Target: the flavodoxin domain of menaquinone-dependent protoporphyrinogen IX oxidase from Clostridia.

Target sequence: MKTLIIYTSQTGFTKRYAEWLAERMSGDLLDLKNAQKKSADYFKDYDAICYGGWAMAGNIVKCKWFLEKAVNWKNKRLAMFCVGGSPNDNPDVEIFLQNALTDEQKKYIRVFYCQGGFNYEKVV

Starting nanobody, numbered sequentially along the chain: QVQLVETGGGLVQPGGSLRLSCTASGFTFSRYFMTWYRQAPGKQRELVAVIDNSGGETNYTDSVRGRFTISRDNTKNMVYLQMNSLKPEDTAVYYCNVDLYKSWGQGTQVTVSS

The predicted pose of the binder on its target:
């Protein structure tokens, strides 16, 4: 399975998680700025595409580009991840995950949340 | 109910310093990373600095790295932003928040006059 991890990071926590995830999945890593420059043909060979960003006010930063592209990628495995500062057991995390996508988008995109930091091996 | 109150803004000359404070209540403060954001007129709110729950790890957006220092006092439920070597482009309303809380405080105005 060929996997692409796209990320936006301003303070480094999201980049570290994206790097960890790409290593575990043997996936390719690409920042959003460079992903936006690729032609549609670049993405055709990927079986899975994941976008990651930082949370701000309950939103995943700069996720609009990914969500717009995802409409054309419904035959792929699609996910978003959000790196933030809230504990994973905070009820607001579950509310965020329920509200991050429209009901239609949930049919073909999964969303995950992790508190940023130093030990991603313990994120379930 | 989450409350976040920002103070410490003001008018300062380029090269000057200010220390912002944020008082937090309504949640278990010591479990959360805290983030400073800023919003200049006509621009989107942007992330400035983040500090982890213990204060052991911090990071900054590139434009402020080396000039701003975020810190926290978990015994007082406070987060701070020490701003040194201020530039006109730092002029903005500054807010503290947690990543998932959708409401914002009033913020505190920082104005760096040219």
């Amino acid at each position: 399975m060929k996997t692409l991890i796209i990320y936006t990071s301003q303070t480094g926590f999201t980049k570290r998680y994206a790097e960890w995830l790409a290593e575990r999945m043997s996936g390719d890593l690409l920042d959003l700025k460079n992903a936006q420059k690729k032609s549609a043909d670049y993405f055709k060979d990927y079986d899975a595409i994941c976008y990651g960003g930082w949370a701000m006010a309950g939103n995943i930063v700069k996720c609009k580009w990914f969500l717009e592209k995802a409409v054309n990628w419904k035959n792929k495995r699609l996910a978003m991840f959000c790196v933030g500062g809230s504990p994973n057991d905070n009820p607001d995390v579950e509310i965020f995950l329920q509200n991050a996508l429209t009901d239609e988008q949930k049919k073909y995109i999964r969303v995950f949340y992790c508190q940023g930091g130093f030990n991603y091996e313990k994120v379930v | 109910q989450v409350q976040l109150v920002e103070t410490g803004g003001g008018l300062v000359q380029p090269g000057g310093s200010l220390r912002l404070s944020c008082t937090a209540s309504g949640f278990t403060f010591s479990r959360y990373f805290m983030t400073w954001y800023r919003q200049a007129p006509g621009k989107q709110r942007e992330l400035v600095a983040v500090i982890d729950n213990s204060g052991g790890e911090t990071n900054y957006t590139d434009s402020v790295r080396g000039r701003f220092t975020i810190s926290r006092d978990n015994t007082k439920n406070m987060v701070y932003l020490q701003m040194n070597s201020l530039k006109p482009e730092d002029t903005a309303v500054y807010y503290c928040n947690v990543d998932l809380y959708k409401s914002w405080g009033q913020g505190t105005q920082v104005t760096v006059s040219s």

All structures and outcomes here were computed, not measured in an assay.

## Mutant 1: Phe33→Gly and Asp99→Glu

Together, Phe33→Gly in CDR1 and Asp99→Glu in CDR3 were predicted to enhance affinity over the starting design. Phe33 had rested against target Phe13, Gly85, Gln115 and Gly116; glycine gave up these contacts and hydrogen-bonded through its backbone to target Ser86. Glu99 kept the aspartate's hydrogen bonds to target Ser86, Tyr113 and nearby backbone, while binder Tyr32 shifted toward target Asp92. Losing the ring may have let CDR1 settle differently, but this mutant could not separate the two effects. It became the running best.

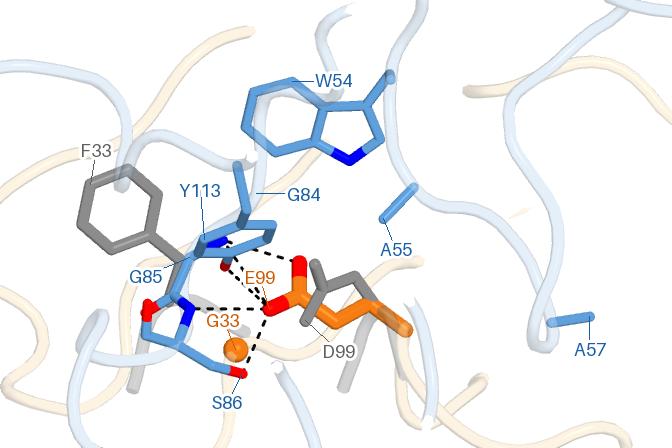
Phe33→Gly and Asp99→Glu near target Ala55, Gly85, Ser86 and Tyr113, with old side chains gray, new ones orange and target residues blue. Here and below, any dashes link polar atoms that lie close in one sampled model; some don't hold up in repeat predictions, and the text doesn't count them.

## Mutant 2: Leu100→Phe

The binder bearing Leu100→Phe in CDR3 performed like the running best in the prediction. Leucine lay against target Asp92, Val93 and Phe96. The ring also reached target Ser86 and Tyr113, but binder Glu99 lost its backbone hydrogen bond to target Ala57. This largely hydrophobic patch seemed to accept a larger group without rewarding it, and leucine stayed.

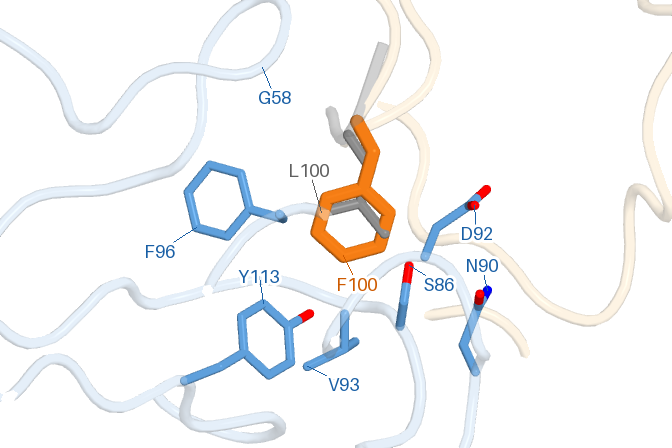
Leu100→Phe beside target Asp92, Val93, Phe96 and Tyr113.

## Mutant 3: Gly33→Gln

Computed against the running best, Gly33→Gln was strongly negative for binding. Glycine had bonded to target Ser86, whereas the mutant could not be placed reliably on the target. Crowding was a plausible cause, though there were no contacts to confirm it. Glycine was retained.

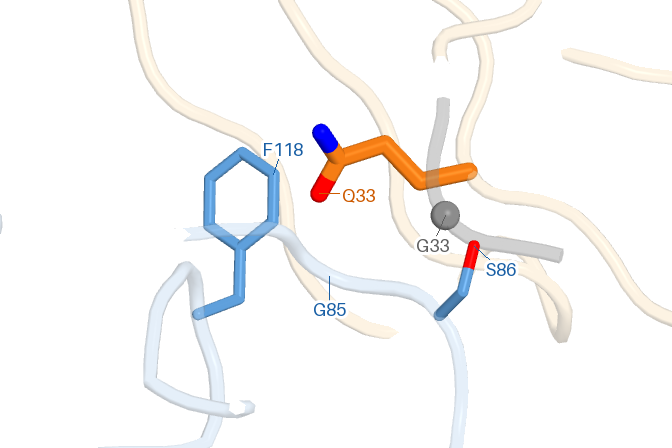
Gly33→Gln near target Gly85, Ser86 and Phe118.

## Mutant 4: Tyr32→His

The predicted effect of Tyr32→His in CDR1 was positive for binding. Tyrosine had touched target Asn90 and Asp92 but hydrogen-bonded only to Asp92. Histidine bonded to both and still lay against Asp92. Its smaller ring, with two nitrogens able to form hydrogen bonds, probably suited this polar pair better. The substitution was carried forward.

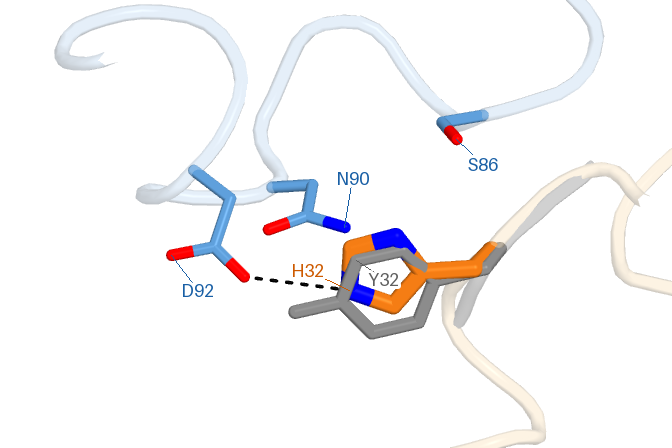
Tyr32→His beside target Ser86, Asn90 and Asp92.

## Mutant 5: Asn53→Trp

Asn53→Trp in CDR2 was predicted to preserve the affinity of the running best. Both residues made a backbone hydrogen bond with target Gly85 and touched Pro87. Tryptophan exchanged the hydrogen bond to target Gln115 for packing against Ser86, apparently an even trade. Asparagine stayed.

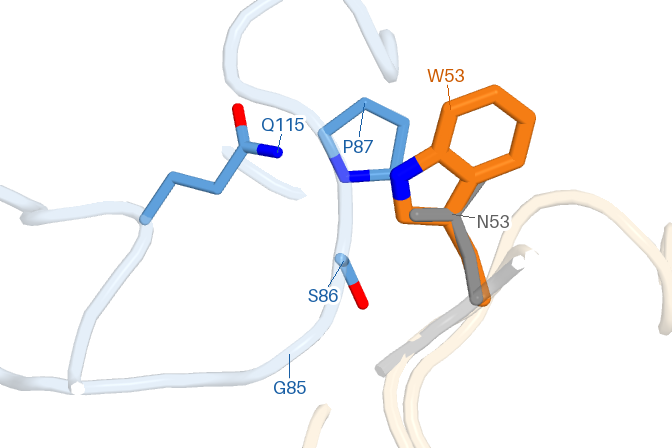
Asn53→Trp near target Gly85, Ser86, Pro87 and Gln115.

## Mutant 6: Gly33→Ser and Glu99→Gln

The binder bearing Gly33→Ser and Glu99→Gln underperformed the running best in the prediction. Ser33 kept the backbone bond to target Ser86 and added contact with Gly85, but binder Asp52 and Asn53 lost their contacts with that glycine. Gln99 gained a bond to the backbone of target Ala55 while losing those to Ser86 and Tyr113, whose hydroxyls may prefer a carboxylate. The salt bridge from binder Arg31 to target Asp89 also disappeared. Either substitution could have been responsible, and neither was kept.

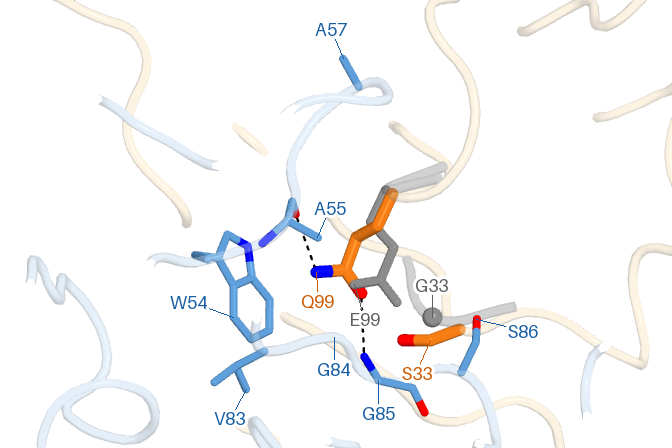
Gly33→Ser and Glu99→Gln near target Trp54, Ala55, Gly85 and Ser86.

## Mutant 7: Gly33→Gln

Computed again, now with His32 present, Gly33→Gln was strongly negative for binding relative to the running best. Glutamine pressed against target Gly85, and the backbone bond to Ser86 was gone. Binder Arg31, His32 and Asp52 lost their links to target Asp89, Asn90 and Gly85, respectively. The side chain seemed to push its neighbors off this target loop, and glycine stayed.

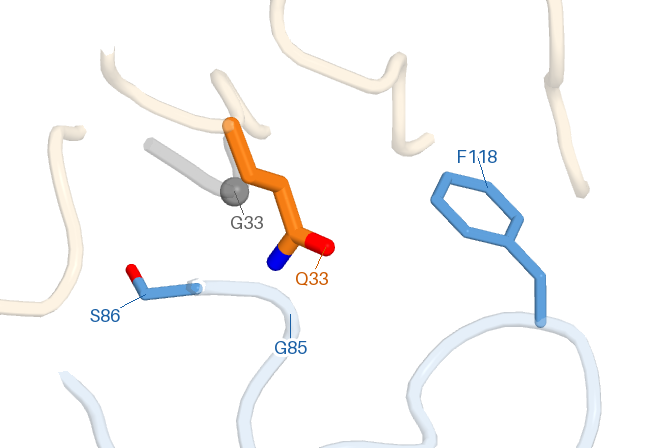
Gly33→Gln beside target Gly85, Ser86 and Phe118.

## Mutant 8: Asn59→Ser

The modelled effect of Asn59→Ser in CDR2 was neutral for binding. Like asparagine, serine hydrogen-bonded to the backbone of target Thr11 and touched Thr11 and Phe13. A smaller polar side chain appeared sufficient but offered no advantage, so the running best was unchanged.

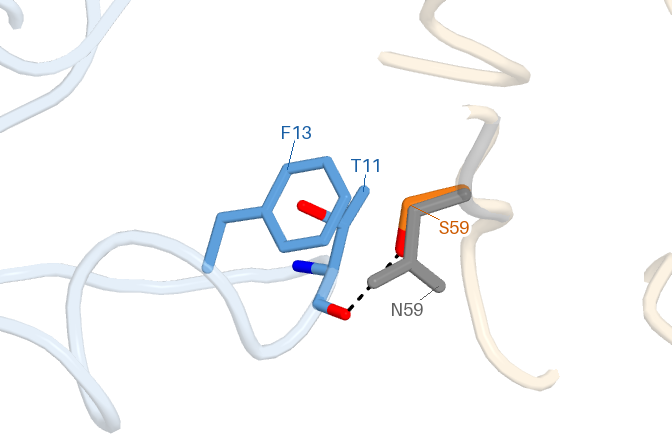
Asn59→Ser beside target Thr11 and Phe13.

## Mutant 9: Leu100→Met

Leu100→Met, compared with the running best, was predicted to reduce affinity. Methionine kept target Val93 and Phe96 and reached Tyr113, but lost contact with Asp92, as did binder Tyr101. Since phenylalanine had been tolerated, a flexible, unbranched chain may have filled this patch less well than a branched group or a ring. Leucine was retained.

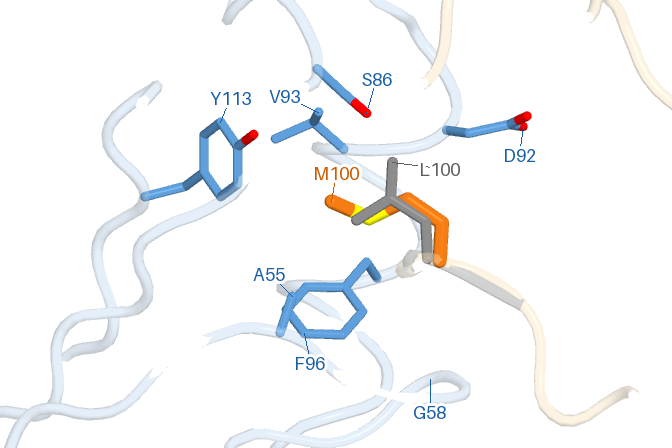
Leu100→Met among target Asp92, Val93, Phe96 and Tyr113.

## Mutant 10: Lys102→Phe

In the prediction, the binder bearing Lys102→Phe in CDR3 fell behind the running best. Lysine had only grazed target Ala57 and Gly58, whereas phenylalanine lay against both and against target Asn59. The added contact did not explain the loss, and the substitution was dropped.

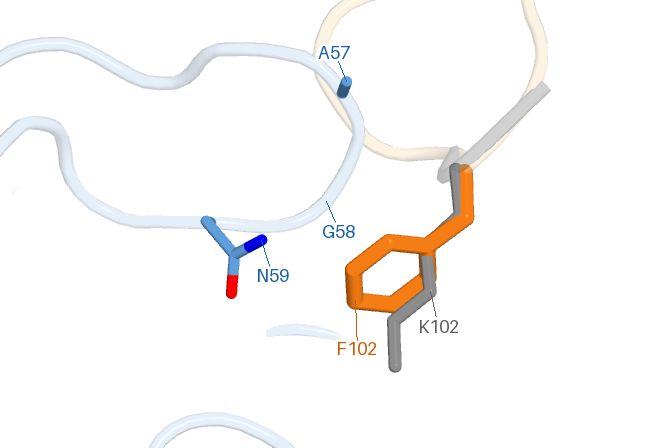
Lys102→Phe beside target Ala57, Gly58 and Asn59.

## Mutant 11: Thr35→Gln

Computed against the running best, Thr35→Gln in CDR1 was positive for binding. Threonine had made no consistent contact with the target. The longer glutamine hydrogen-bonded to the backbone of target Ala55, which probably accounted for the gain. Binder Tyr37 also bonded to target Trp54, but that bond had appeared in mutants that brought no improvement. Gln35 joined the running best.

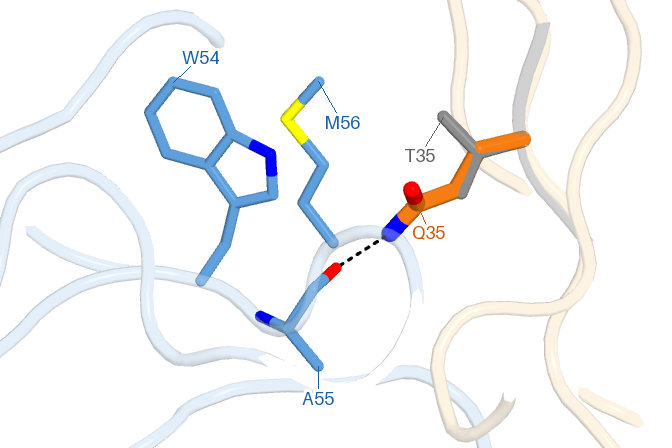
Thr35→Gln beside target Trp54, Ala55 and Met56.

## Mutant 12: Asn59→Thr and Leu100→Asn

The predicted effect of Asn59→Thr with Leu100→Asn was strongly negative for binding. Thr59 preserved the contacts with target Thr11 and Phe13. Asn100 only brushed the patch leucine had covered, and binder Tyr101 lost its backbone bond to target Gly58 and its packing against Asp92. A polar amide facing target Val93 and Phe96 was the likelier cause, although it was not tested alone. Neither substitution was kept.

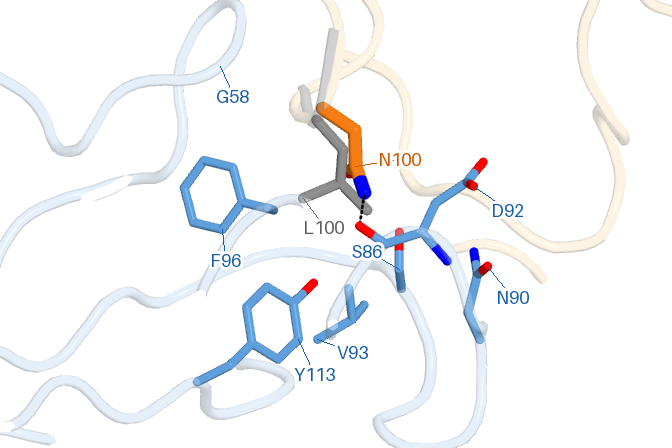
Leu100→Asn near target Gly58, Asp92, Val93 and Phe96.

## Mutant 13: Gly33→Phe

Gly33→Phe, which restored the starting residue, was predicted to reduce affinity sharply compared with the running best. The glycine's bond to target Ser86 gave way to a model with no dependable binding position. The starting design had accommodated this ring, so the arrangement that arose with Glu99, His32 and Gln35 may have left no room for it. Glycine stayed.

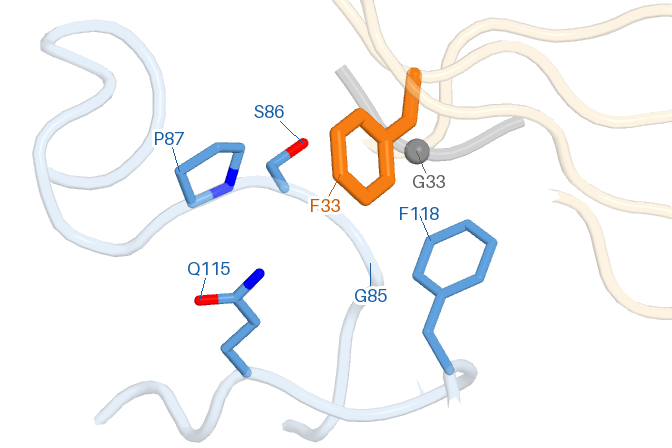
Gly33→Phe near target Gly85, Ser86, Pro87 and Gln115.

## Mutant 14: Glu99→Leu

The binder bearing Glu99→Leu was predicted to perform far below the running best. Glutamate had hydrogen-bonded to target Ser86 and Tyr113 and to the backbone of Gly85 and Ser86. With leucine, no trustworthy complex emerged. A hydrocarbon side chain would presumably leave those polar groups without a partner. Glutamate was retained.

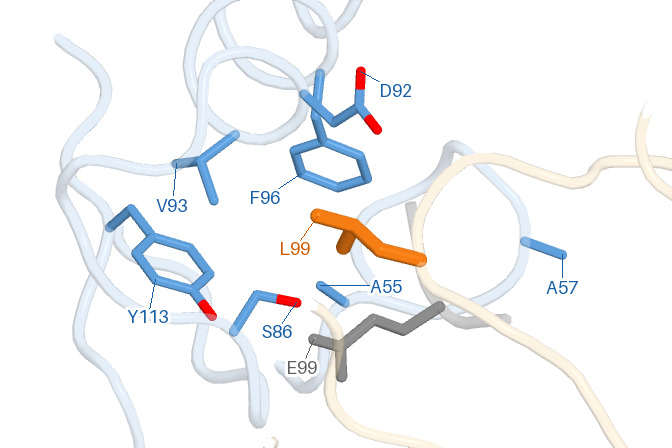
Glu99→Leu near target Ala55, Ala57, Ser86 and Tyr113.

## Mutant 15: Glu57→Lys and Leu100→Gly

Computed against the running best, Glu57→Lys in CDR2 with Leu100→Gly was strongly negative for binding. Glu57 had rested on target Gly117, which lysine scarcely reached. Gly100 left target Asp92, Val93 and Phe96 altogether, and binder Glu99 and Tyr101 lost the same contacts as with Asn100. That parallel pointed to the missing leucine, though the charge reversal may have contributed. Both substitutions were dropped.

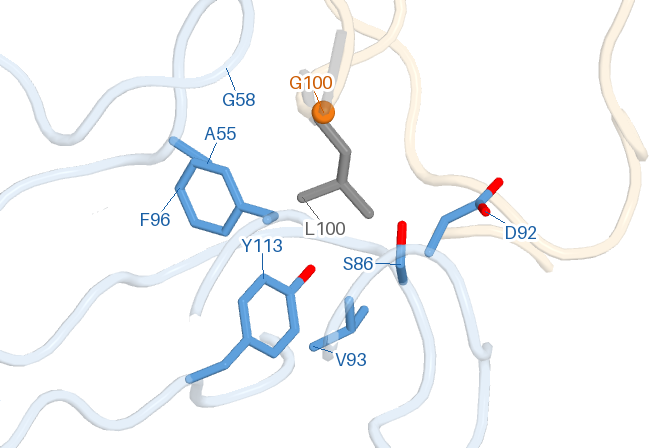
Leu100→Gly near target Gly58, Asp92, Val93 and Phe96.

## Mutant 16: His32→Asn and Lys102→Arg

The modelled effect of His32→Asn with Lys102→Arg was negative for binding. Asn32 kept the hydrogen bond to target Asn90 but lost both the bond to Asp92 and the packing against it. Arg102 bonded to target Asn59, which lysine had only skimmed. Losing Asp92 may have outweighed that gain, but the two effects were not separated. The running best was unchanged.

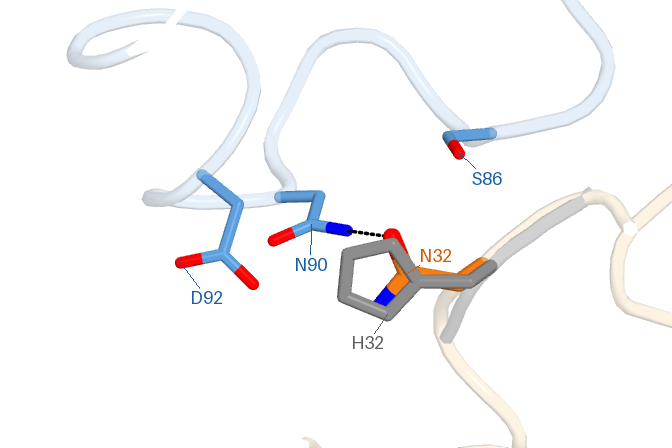
His32→Asn beside target Ser86, Asn90 and Asp92.

## The resulting design

Mutant 11 was the best overall, carrying Tyr32→His, Phe33→Gly, Thr35→Gln and Asp99→Glu. It was predicted to bind far better than the starting design, with moderate confidence in the modelled interface.

Final sequence: QVQLVETGGGLVQPGGSLRLSCTASGFTFSRHGMQWYRQAPGKQRELVAVIDNSGGETNYTDSVRGRFTISRDNTKNMVYLQMNSLKPEDTAVYYCNVELYKSWGQGTQVTVSS

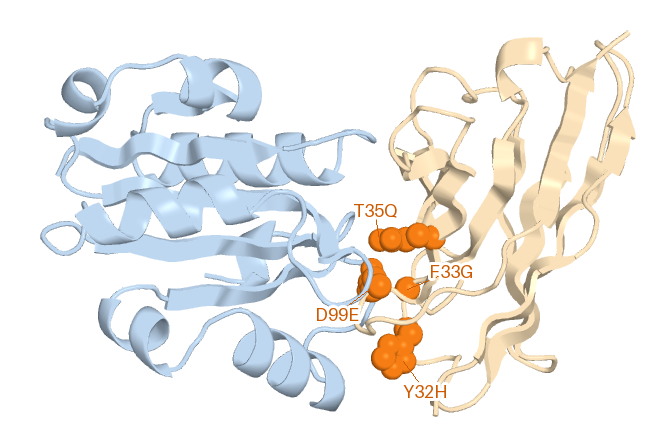
The whole final complex, with the target pale blue, the binder pale orange and side chains that differ from the start as orange spheres.

## What the predictions favored

In CDR3, the predictions favored an acidic residue at binder position 99, bonding to target Ser86, Tyr113 and the neighboring backbone. Position 100 needed a substantial hydrophobic group against target Val93 and Phe96, with leucine and phenylalanine about equal.

In CDR1, they favored glycine at 33 beside target Gly85 and Ser86, histidine at 32 bridging target Asn90 and Asp92, and glutamine at 35 reaching the backbone of target Ala55. CDR2 was more tolerant, accepting tryptophan at 53 and serine at 59. Binder Arg31 paired with target Asp89, and framework Tyr37, Leu47 and Trp104 covered target Trp54 to Ala57, but these positions were never varied.

The predictions argued against bulk at 33 in this arrangement, leucine at 99, methionine at 100 and phenylalanine at 102. Less directly, since they were tested only in pairs, they also disfavored a neutral amide at 99, asparagine or glycine at 100, and a residue at 32 that gave up target Asp92.